# Mutating a nanobody against a HicB antitoxin

The target is a bacterial HicB family antitoxin from a type II toxin-antitoxin system.

Target sequence: MYKYSMVMSWSEEDQAYIVSVPDLPGCMADGETPTETVENAEIIIQEWIETALEDGEEIPEPHLFSMPV

Starting nanobody, numbered sequentially rather than by an antibody scheme: QVQLVESGGGLVQPGGSLRLSCAASGFTFDEFDQLEMGWFRQAPGQGLEAVAAIRIDLRRTYYADSVKGRFTISRDNSKNTLYLQMNSLRAEDTAVYYCAARPYAGNPFSTRMRYWGQGTLVTVSS

Co-folded model of the target and the binder:
């Protein structure tokens, strides 16, 4: 289980939810619903990490956001 | 302005091979942090079916069960071109084949793609 933060927004152009993962450059996914989008994003995070390891790259550490209150 | 142009379709006998090409313009394969492309097909009287997909930056490929072991998706970034090598063709592979692209990942068998080509006809017949 990865602890990366996700940012989700609705895209009018794509008529889909888009999730991006700020700590993993270029790691993005879409879906028809928020739940599907998060499920897709978890798959893409895994593939992003595997590809980075294949290339001998560092895996960025998750940035843990502080929540107000 | 994004365009996807398929070529390489035609008439072929069962057991034969064809190589489809999809030339992209209006973007380059290396311009996005994540680019997903794929091949879809539509047989006469049938719905659109995903055939193969590639997550270009993640180097992952996906195939429909009906084509695994016979078809290979690939690309050449220097030519900005996507390919589908189709071997051991069968009559049921007869369809219009479409190239498609989007600048993010999703379910590789989904037809929710941002850009579509015009299609190229493949006919597999004796």
């Amino acid at each position: 289980m990865y602890k990366y933060s996700m940012v989700m927004s609705w895209s009018e152009e794509d008529q889909a939810y888009i999730v991006s993962v700020p700590d993993l450059p270029g790691c993005m996914a879409d879906g028809e619903t928020p739940t599907e989008t998060v499920e897709n994003a978890e798959i893409i995070i895994q593939e992003w990490i595997e590809t980075a390891l294949e290339d001998g790259e560092e895996i960025p550490e998750p940035h843990l956001f502080s929540m107000p209150v | 302005q994004v365009q996807l142009v398929e070529s390489g379709g035609g008439l072929v006998q069962p057991g034969g091979s064809l190589r489809l090409s999809c030339a992209a313009s209006g973007f380059t394969f290396d311009e996005f942090d994540q680019l997903e492309m794929g091949w879809f097909r539509q047989a006469p009287g049938q719905g659109l079916e995903a055939v193969a997909a590639i997550r270009i930056d993640l180097r992952r490929t996906y195939y429909a069960d009906s084509v695994k072991g016979r078809f290979t998706i690939s690309r050449d970034n220097s030519k900005n071109t996507l390919y589908l090598q189709m071997n051991s063709l069968r009559a049921e592979d007869t369809a219009v084949y479409y190239c498609a692209a989007r600048p993010y990942a999703g379910n590789p068998f989904s037809t929710r793609m941002r850009y579509w080509g015009q299609g190229t006809l493949v006919t597999v017949s004796s």

Every structure and effect described here comes from a computed prediction of the interface, not from a measurement.

## Round 1

Is L58->N with Y104->N an upgrade for the binder? No, it is a predicted downgrade from the starting design, which remains the baseline.

In CDR2, L58 rests against target E47 and W48, and its backbone hydrogen-bonds to target T51. In CDR3, Y104 covers target D14, I18 and D30 and hydrogen-bonds to D14. Small, polar asparagines probably cannot replace this packing, although the mutant has no reliable pose to confirm it.

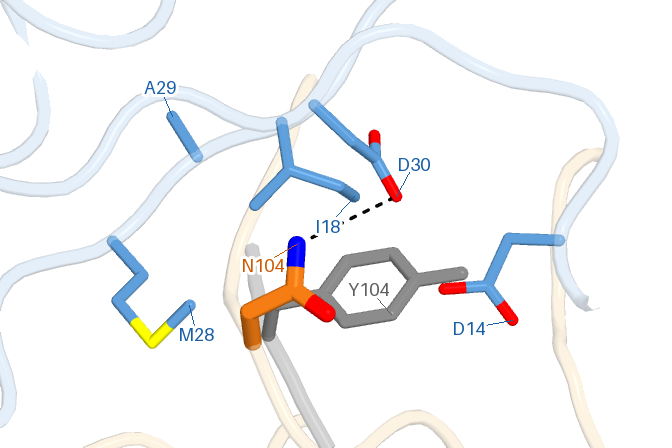
Y104->N near target D14, I18 and D30, with the old side chain gray, the new one orange and target residues blue. These views use one predicted model apiece and draw its polar contacts as dashes; the discussion ignores those that don't recur across predictions.

## Round 2

Do R55->I and Y62->R strengthen the binder's hold on the target? No, predicted binding gets weaker.

Both CDR2 residues meet E47 on a target helix: R55 forms a salt bridge and Y62 a hydrogen bond. R55 also lies against target I44. The mutant's placement is uncertain, but isoleucine cannot keep the salt bridge, and a new arginine at 62 apparently does not compensate.

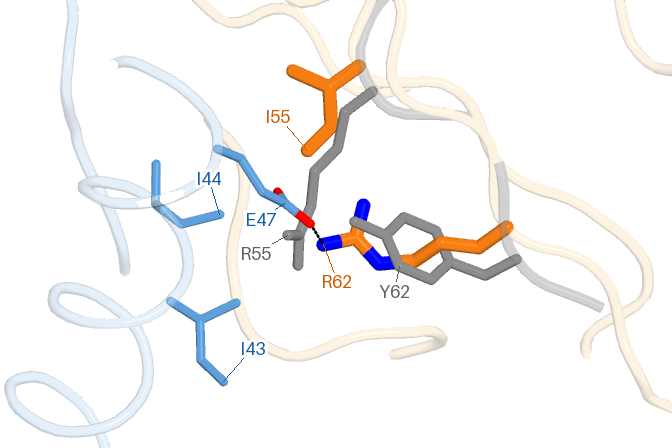
R55->I and Y62->R beside target I43, I44 and E47.

## Round 3

Is the interaction likely to be reinforced by R60->H and Y62->N? No, it is predicted to be undermined.

Binder R60 pairs with target E50 and E54, hydrogen-bonds to T51 and leans on E47, the partner of binder Y62. The new contacts are unresolved. Histidine is shorter than arginine and mostly neutral, so it probably serves this acidic helix less well.

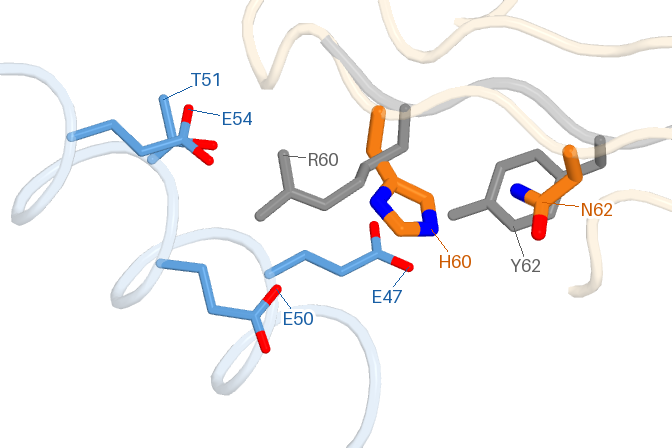
R60->H and Y62->N with target E47, E50, T51 and E54.

## Round 4

Can R59->Y with Y104->I be regarded as beneficial for engaging the target? No, the pair is modelled as highly detrimental.

In CDR2, R59 makes salt bridges to target D55 and E54, which tyrosine cannot do. Isoleucine keeps position 104 hydrophobic but lacks the ring and the hydroxyl. Either loss could matter, and the mutant gives no dependable structure.

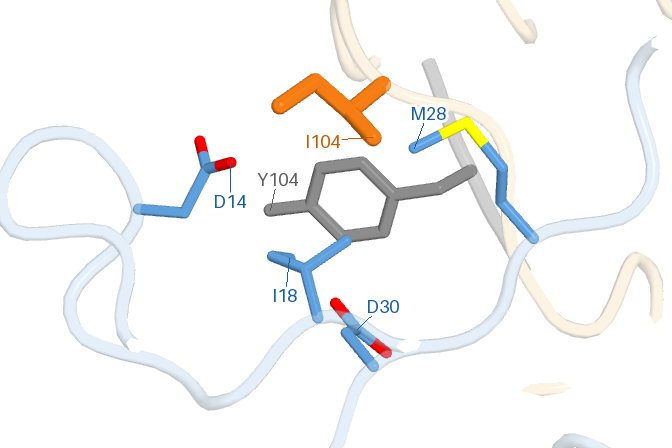
Y104->I among target D14, I18, M28 and D30.

## Round 5

Do D57->R and Y62->H reduce the binder's affinity? No, predicted affinity increases, and both mutations enter the baseline.

Binder position 57, in CDR2, only grazes target T51 before and after. H62 scarcely reaches target E47, giving up the tyrosine's hydrogen bond, and binder Q34 loses its bond to the backbone of target G26. These contacts do not explain the gain. One possibility is that replacing a negative charge with a positive one suits such an acidic target.

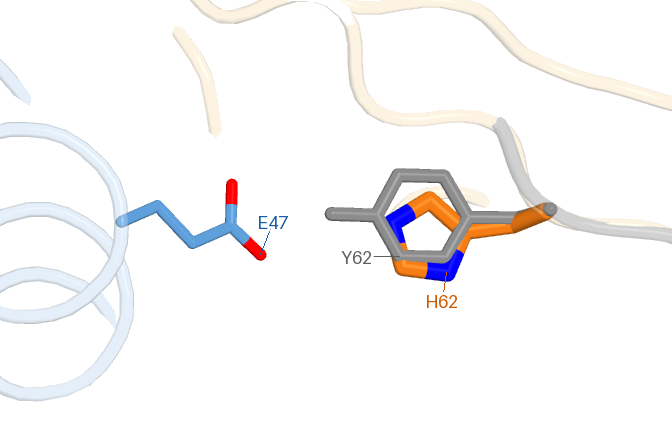
Y62->H next to target E47.

## Round 6

Is R59->H with R102->H an upgrade? No, it is computed to be a downgrade from the new baseline.

Binder R59 pairs with target E54 and D55, while R102 in CDR3 pairs with D30 on a target strand. The mutant cannot be placed with confidence, but two histidines would offer these carboxylates less charge and less reach.

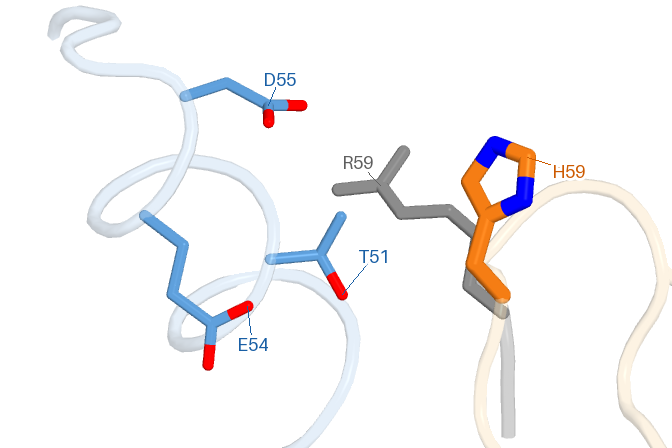
R59->H near target T51, E54 and D55.

## Round 7

Do R59->K and R102->L tighten the binder's grip? No, binding is expected to get much weaker.

The same salt bridges are at stake, and no trustworthy pose emerges. Lysine keeps the charge at 59 but lacks arginine's broad hydrogen-bonding tip, while leucine at 102 cannot pair with target D30. Because the two change together, lysine alone cannot be blamed.

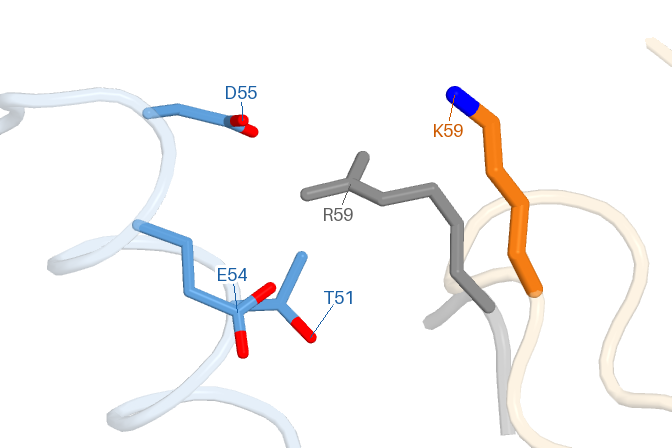
R59->K laid onto the baseline pose, with target T51, E54 and D55.

## Round 8

Are L58->H and G106->Q likely to reinforce the interaction? No, they are predicted to undermine it severely.

Binder L58 sits against target E47 and W48, and G106 in CDR3 just brushes target D30 and N40. Histidine may be too polar for the leucine's site, and glutamine may crowd or stiffen the loop. Without a clear mutant structure, both ideas remain inferences.

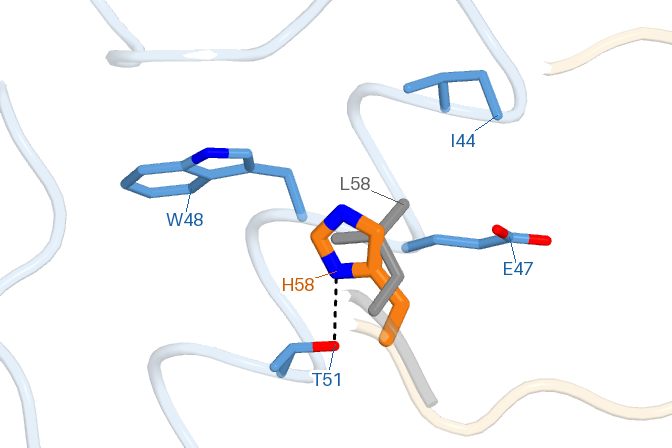
L58->H beside target I44, E47, W48 and T51.

## Round 9

Can R57->A and R114->Q be considered helpful for engaging the target? No, their computed effect is strongly detrimental.

Binder R57 has only a glancing contact with target T51, whereas R114 in CDR3 forms salt bridges with E13 and D14 in a target loop. The mutant's contacts are uncertain, but removing two positive charges plausibly lessens attraction to the acidic surface.

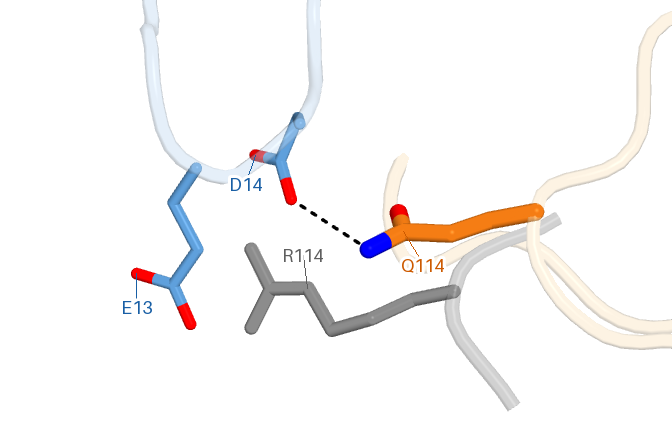
R114->Q with target E13 and D14.

## Round 10

Do R59->G and A105->L lower affinity for the target? Yes, modelled affinity falls sharply.

Glycine removes the side chain that bridges to target E54 and D55. In CDR3, A105 touches target I44 and makes a backbone-to-backbone hydrogen bond with target D30. No reliable pose shows whether leucine fits there, and the loss of R59 could account for the decline by itself.

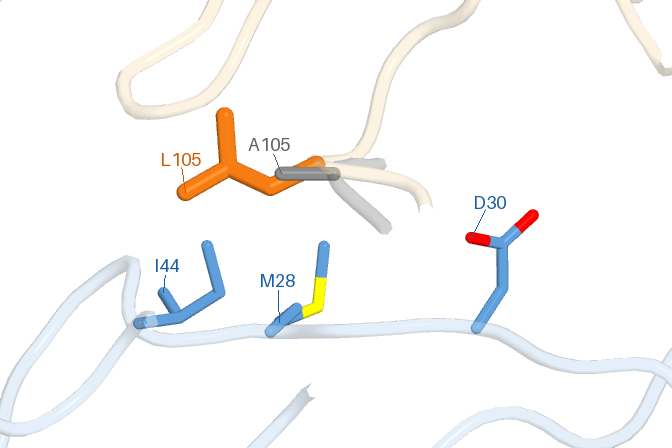
A105->L overlaid on the baseline pose, near target M28, D30 and I44.

## Round 11

Is D33->G with A105->F an upgrade? Yes, it is a large predicted upgrade, and both mutations join the baseline.

F105 keeps the contact with target I44 and the backbone bond to D30, and adds a backbone-to-backbone bond with target M28. In CDR1, G33 largely gives up the aspartate's contact with target G26, while neighboring Q34 now nestles against target G26 and M28.

The ring may fill the space between the target's strand and helix better than alanine, helping CDR3 align with the strand. Removing the negative charge at 33 may also help, so neither mutation gets sole credit.

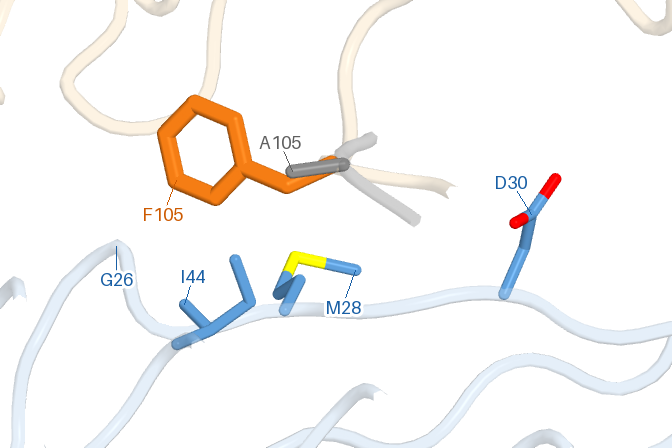
A105->F among target G26, M28, D30 and I44.

## Round 12

Do R57->K and R59->S strengthen the hold on the target? No, predicted binding becomes far weaker.

In this baseline, binder R57 forms salt bridges with target D55 and E57, alongside those from R59 to target E54 and D55. The mutant's position is unclear. Serine has neither charge nor reach, and a single lysine seems unable to serve this acidic cluster.

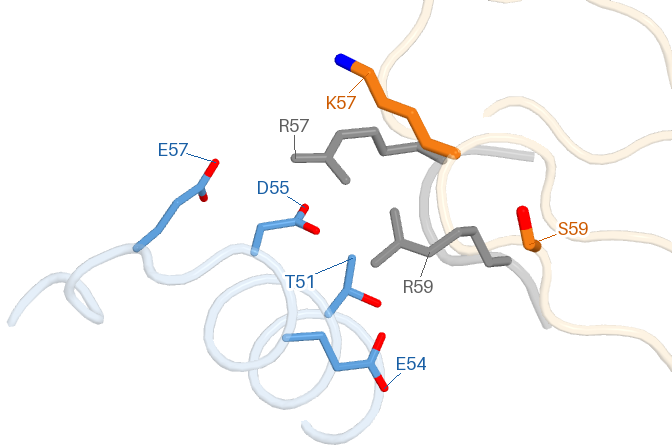
R57->K and R59->S laid onto the baseline pose, with target E54, D55 and E57.

## Round 13

Is the interaction likely to be reinforced by R60->N and F105->W? No, it is expected to be greatly undermined.

Asparagine cannot reproduce the salt bridges from R60 to target E50 and E54. Tryptophan may also be too bulky where F105 meets target I44, disturbing the backbone bonds to M28 and D30. The mutant's structure is too uncertain to check this.

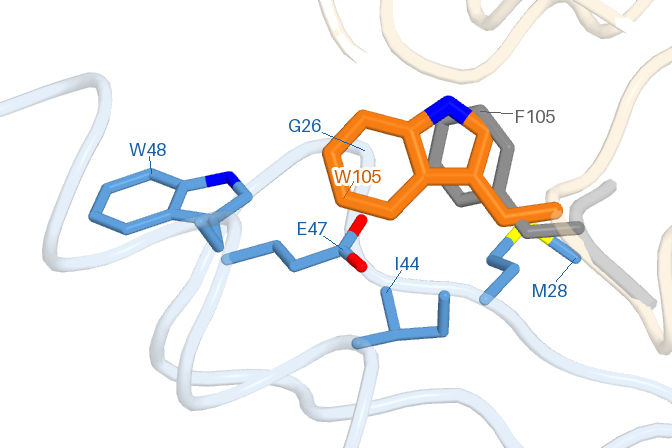
F105->W superimposed on the baseline pose, near target M28, I44 and W48.

## Round 14

Can L58->Y with R59->N be regarded as beneficial? No, it is very detrimental to modelled binding.

Binder L58 now fits against target E47, W48 and T51, where tyrosine may be too large. Asparagine at 59 gives up the charge facing target E54 and D55. Both are plausible causes, though the new contacts cannot be established.

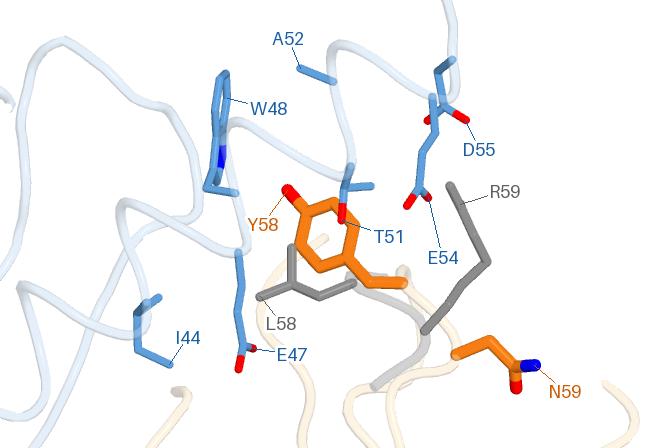
L58->Y and R59->N placed on the baseline pose, with target W48, T51, E54 and D55.

## Round 15

Do F105->Y and R112->K reduce the binder's affinity? Yes, computed affinity drops steeply.

Y105 retains the contact with target I44 and the backbone bond to D30 but loses the bond to M28. In CDR3, R112 lies on target A16 and pairs with D30 and E32, whereas K112 only hydrogen-bonds to the backbone of target Q15. Both mutations look conservative, yet the added hydroxyl may shift the loop, and charge alone seems insufficient to preserve arginine's salt bridges.

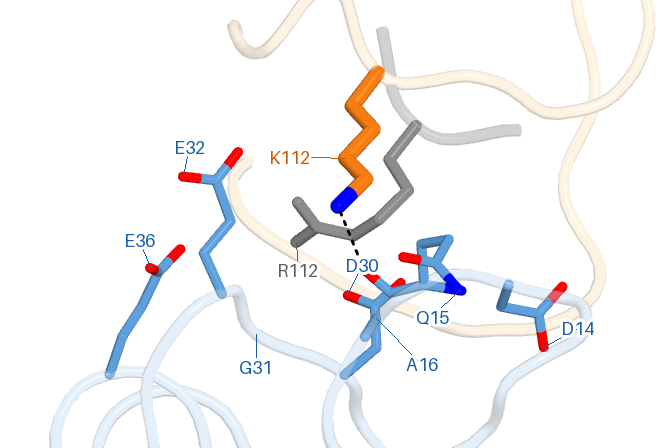
R112->K near target Q15, A16, D30 and E32.

## Round 16

Is R55->K with Y104->E an upgrade? No, it is a major predicted downgrade.

Binder Y104 now spreads over target D14, I18, M28 and D30. Glutamate would trade that aromatic packing for a negative charge near two aspartates. Lysine may also fit target I44 and E47 less well than R55 does, but no credible mutant pose is available to inspect.

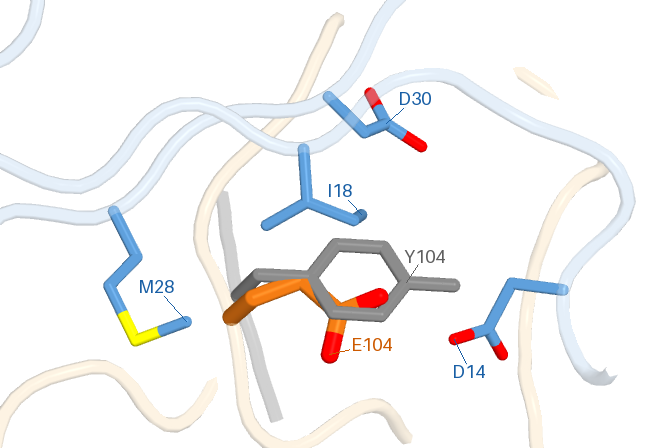
Y104->E laid onto the baseline pose, among target D14, I18, M28 and D30.

## Round 17

Do Q34->P and R57->F strengthen the binder's grip? No, predicted binding stays roughly where it was, and neither mutation is kept.

P34 rests on target G26 and M28, as the glutamine does. F57 exchanges the salt bridges to target D55 and E57 for packing against target G26 and W48. The new packing may offset the lost charge pairs.

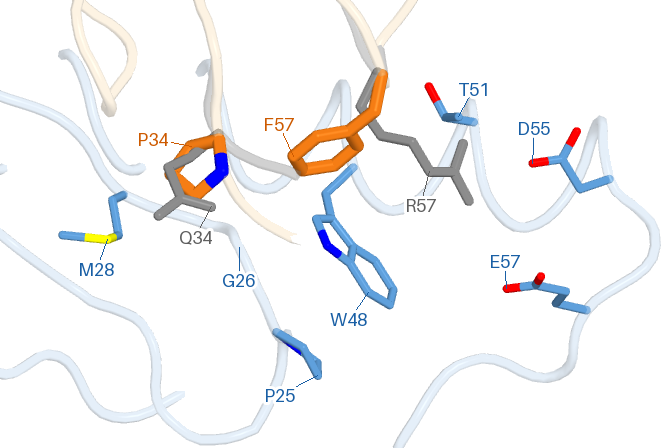
Q34->P and R57->F with target G26, M28, W48, D55 and E57.

## Round 18

Are R55->N and N107->Y likely to reinforce the interaction? No, they are predicted to undermine it substantially.

N55 makes no lasting contact, losing the arginine's packing on target I44 and E47 and its salt bridge to E47. In CDR3, Y107 settles against target N40, which N107 only skims. Elsewhere, binder F105 gains a contact with target I18, binder Y104 loses its hydrogen bond to target D14, and binder Q34 swaps packing on target G26 and M28 for hydrogen bonds to their backbone. The gains apparently do not make up for the losses.

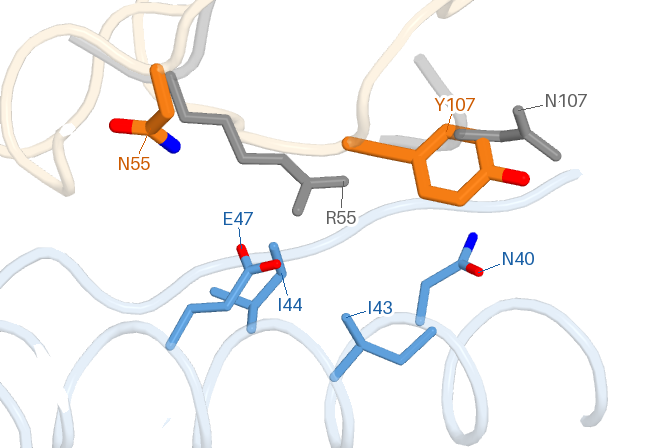
R55->N and N107->Y near target N40, I43, I44 and E47.

## The resulting design

The best design is the baseline from round 11, carrying D33->G, D57->R, Y62->H and A105->F. It is predicted to bind far better than the starting nanobody, with moderate confidence in its modelled interface.

Final sequence: QVQLVESGGGLVQPGGSLRLSCAASGFTFDEFGQLEMGWFRQAPGQGLEAVAAIRIRLRRTHYADSVKGRFTISRDNSKNTLYLQMNSLRAEDTAVYYCAARPYFGNPFSTRMRYWGQGTLVTVSS

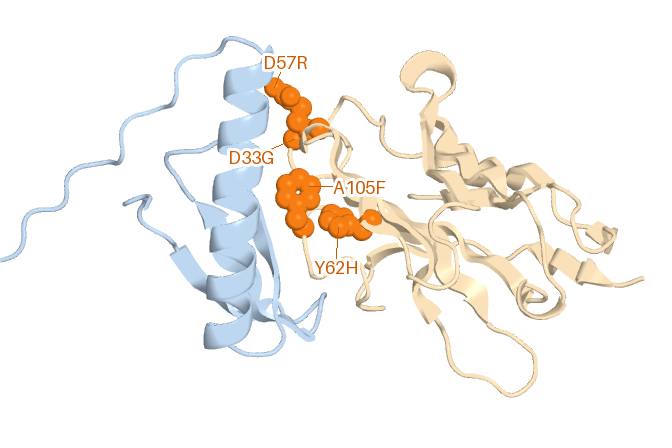
The whole final complex, with the target pale blue, the binder pale orange and side chains that differ from the start as orange spheres.

## What this target wants from a binder

The predictions favor arginines facing the target's acidic patches. In CDR2, R55 pairs with target E47, R57 with target D55 and E57, R59 with target E54 and D55, and R60 with target E50 and E54. In CDR3, R102 pairs with target D30, R112 with target D30 and E32, and R114 with target E13 and D14.

Among these charges, they favor well-fitted hydrophobic and aromatic side chains: leucine at 58 against target W48, tyrosine at 104 over target I18 and M28, and phenylalanine at 105 against target I44, with its backbone bonded to the target strand. Binder positions 34 and 57 allow some freedom, since proline and phenylalanine there are tolerated together.

The predictions disfavor pairs of mutations that remove the other interface arginines, even when lysine stands in, as well as those that replace L58 or Y104 or enlarge F105. Every round changes two residues, so these preferences are inferred from combinations, and no single mutation's effect is isolated.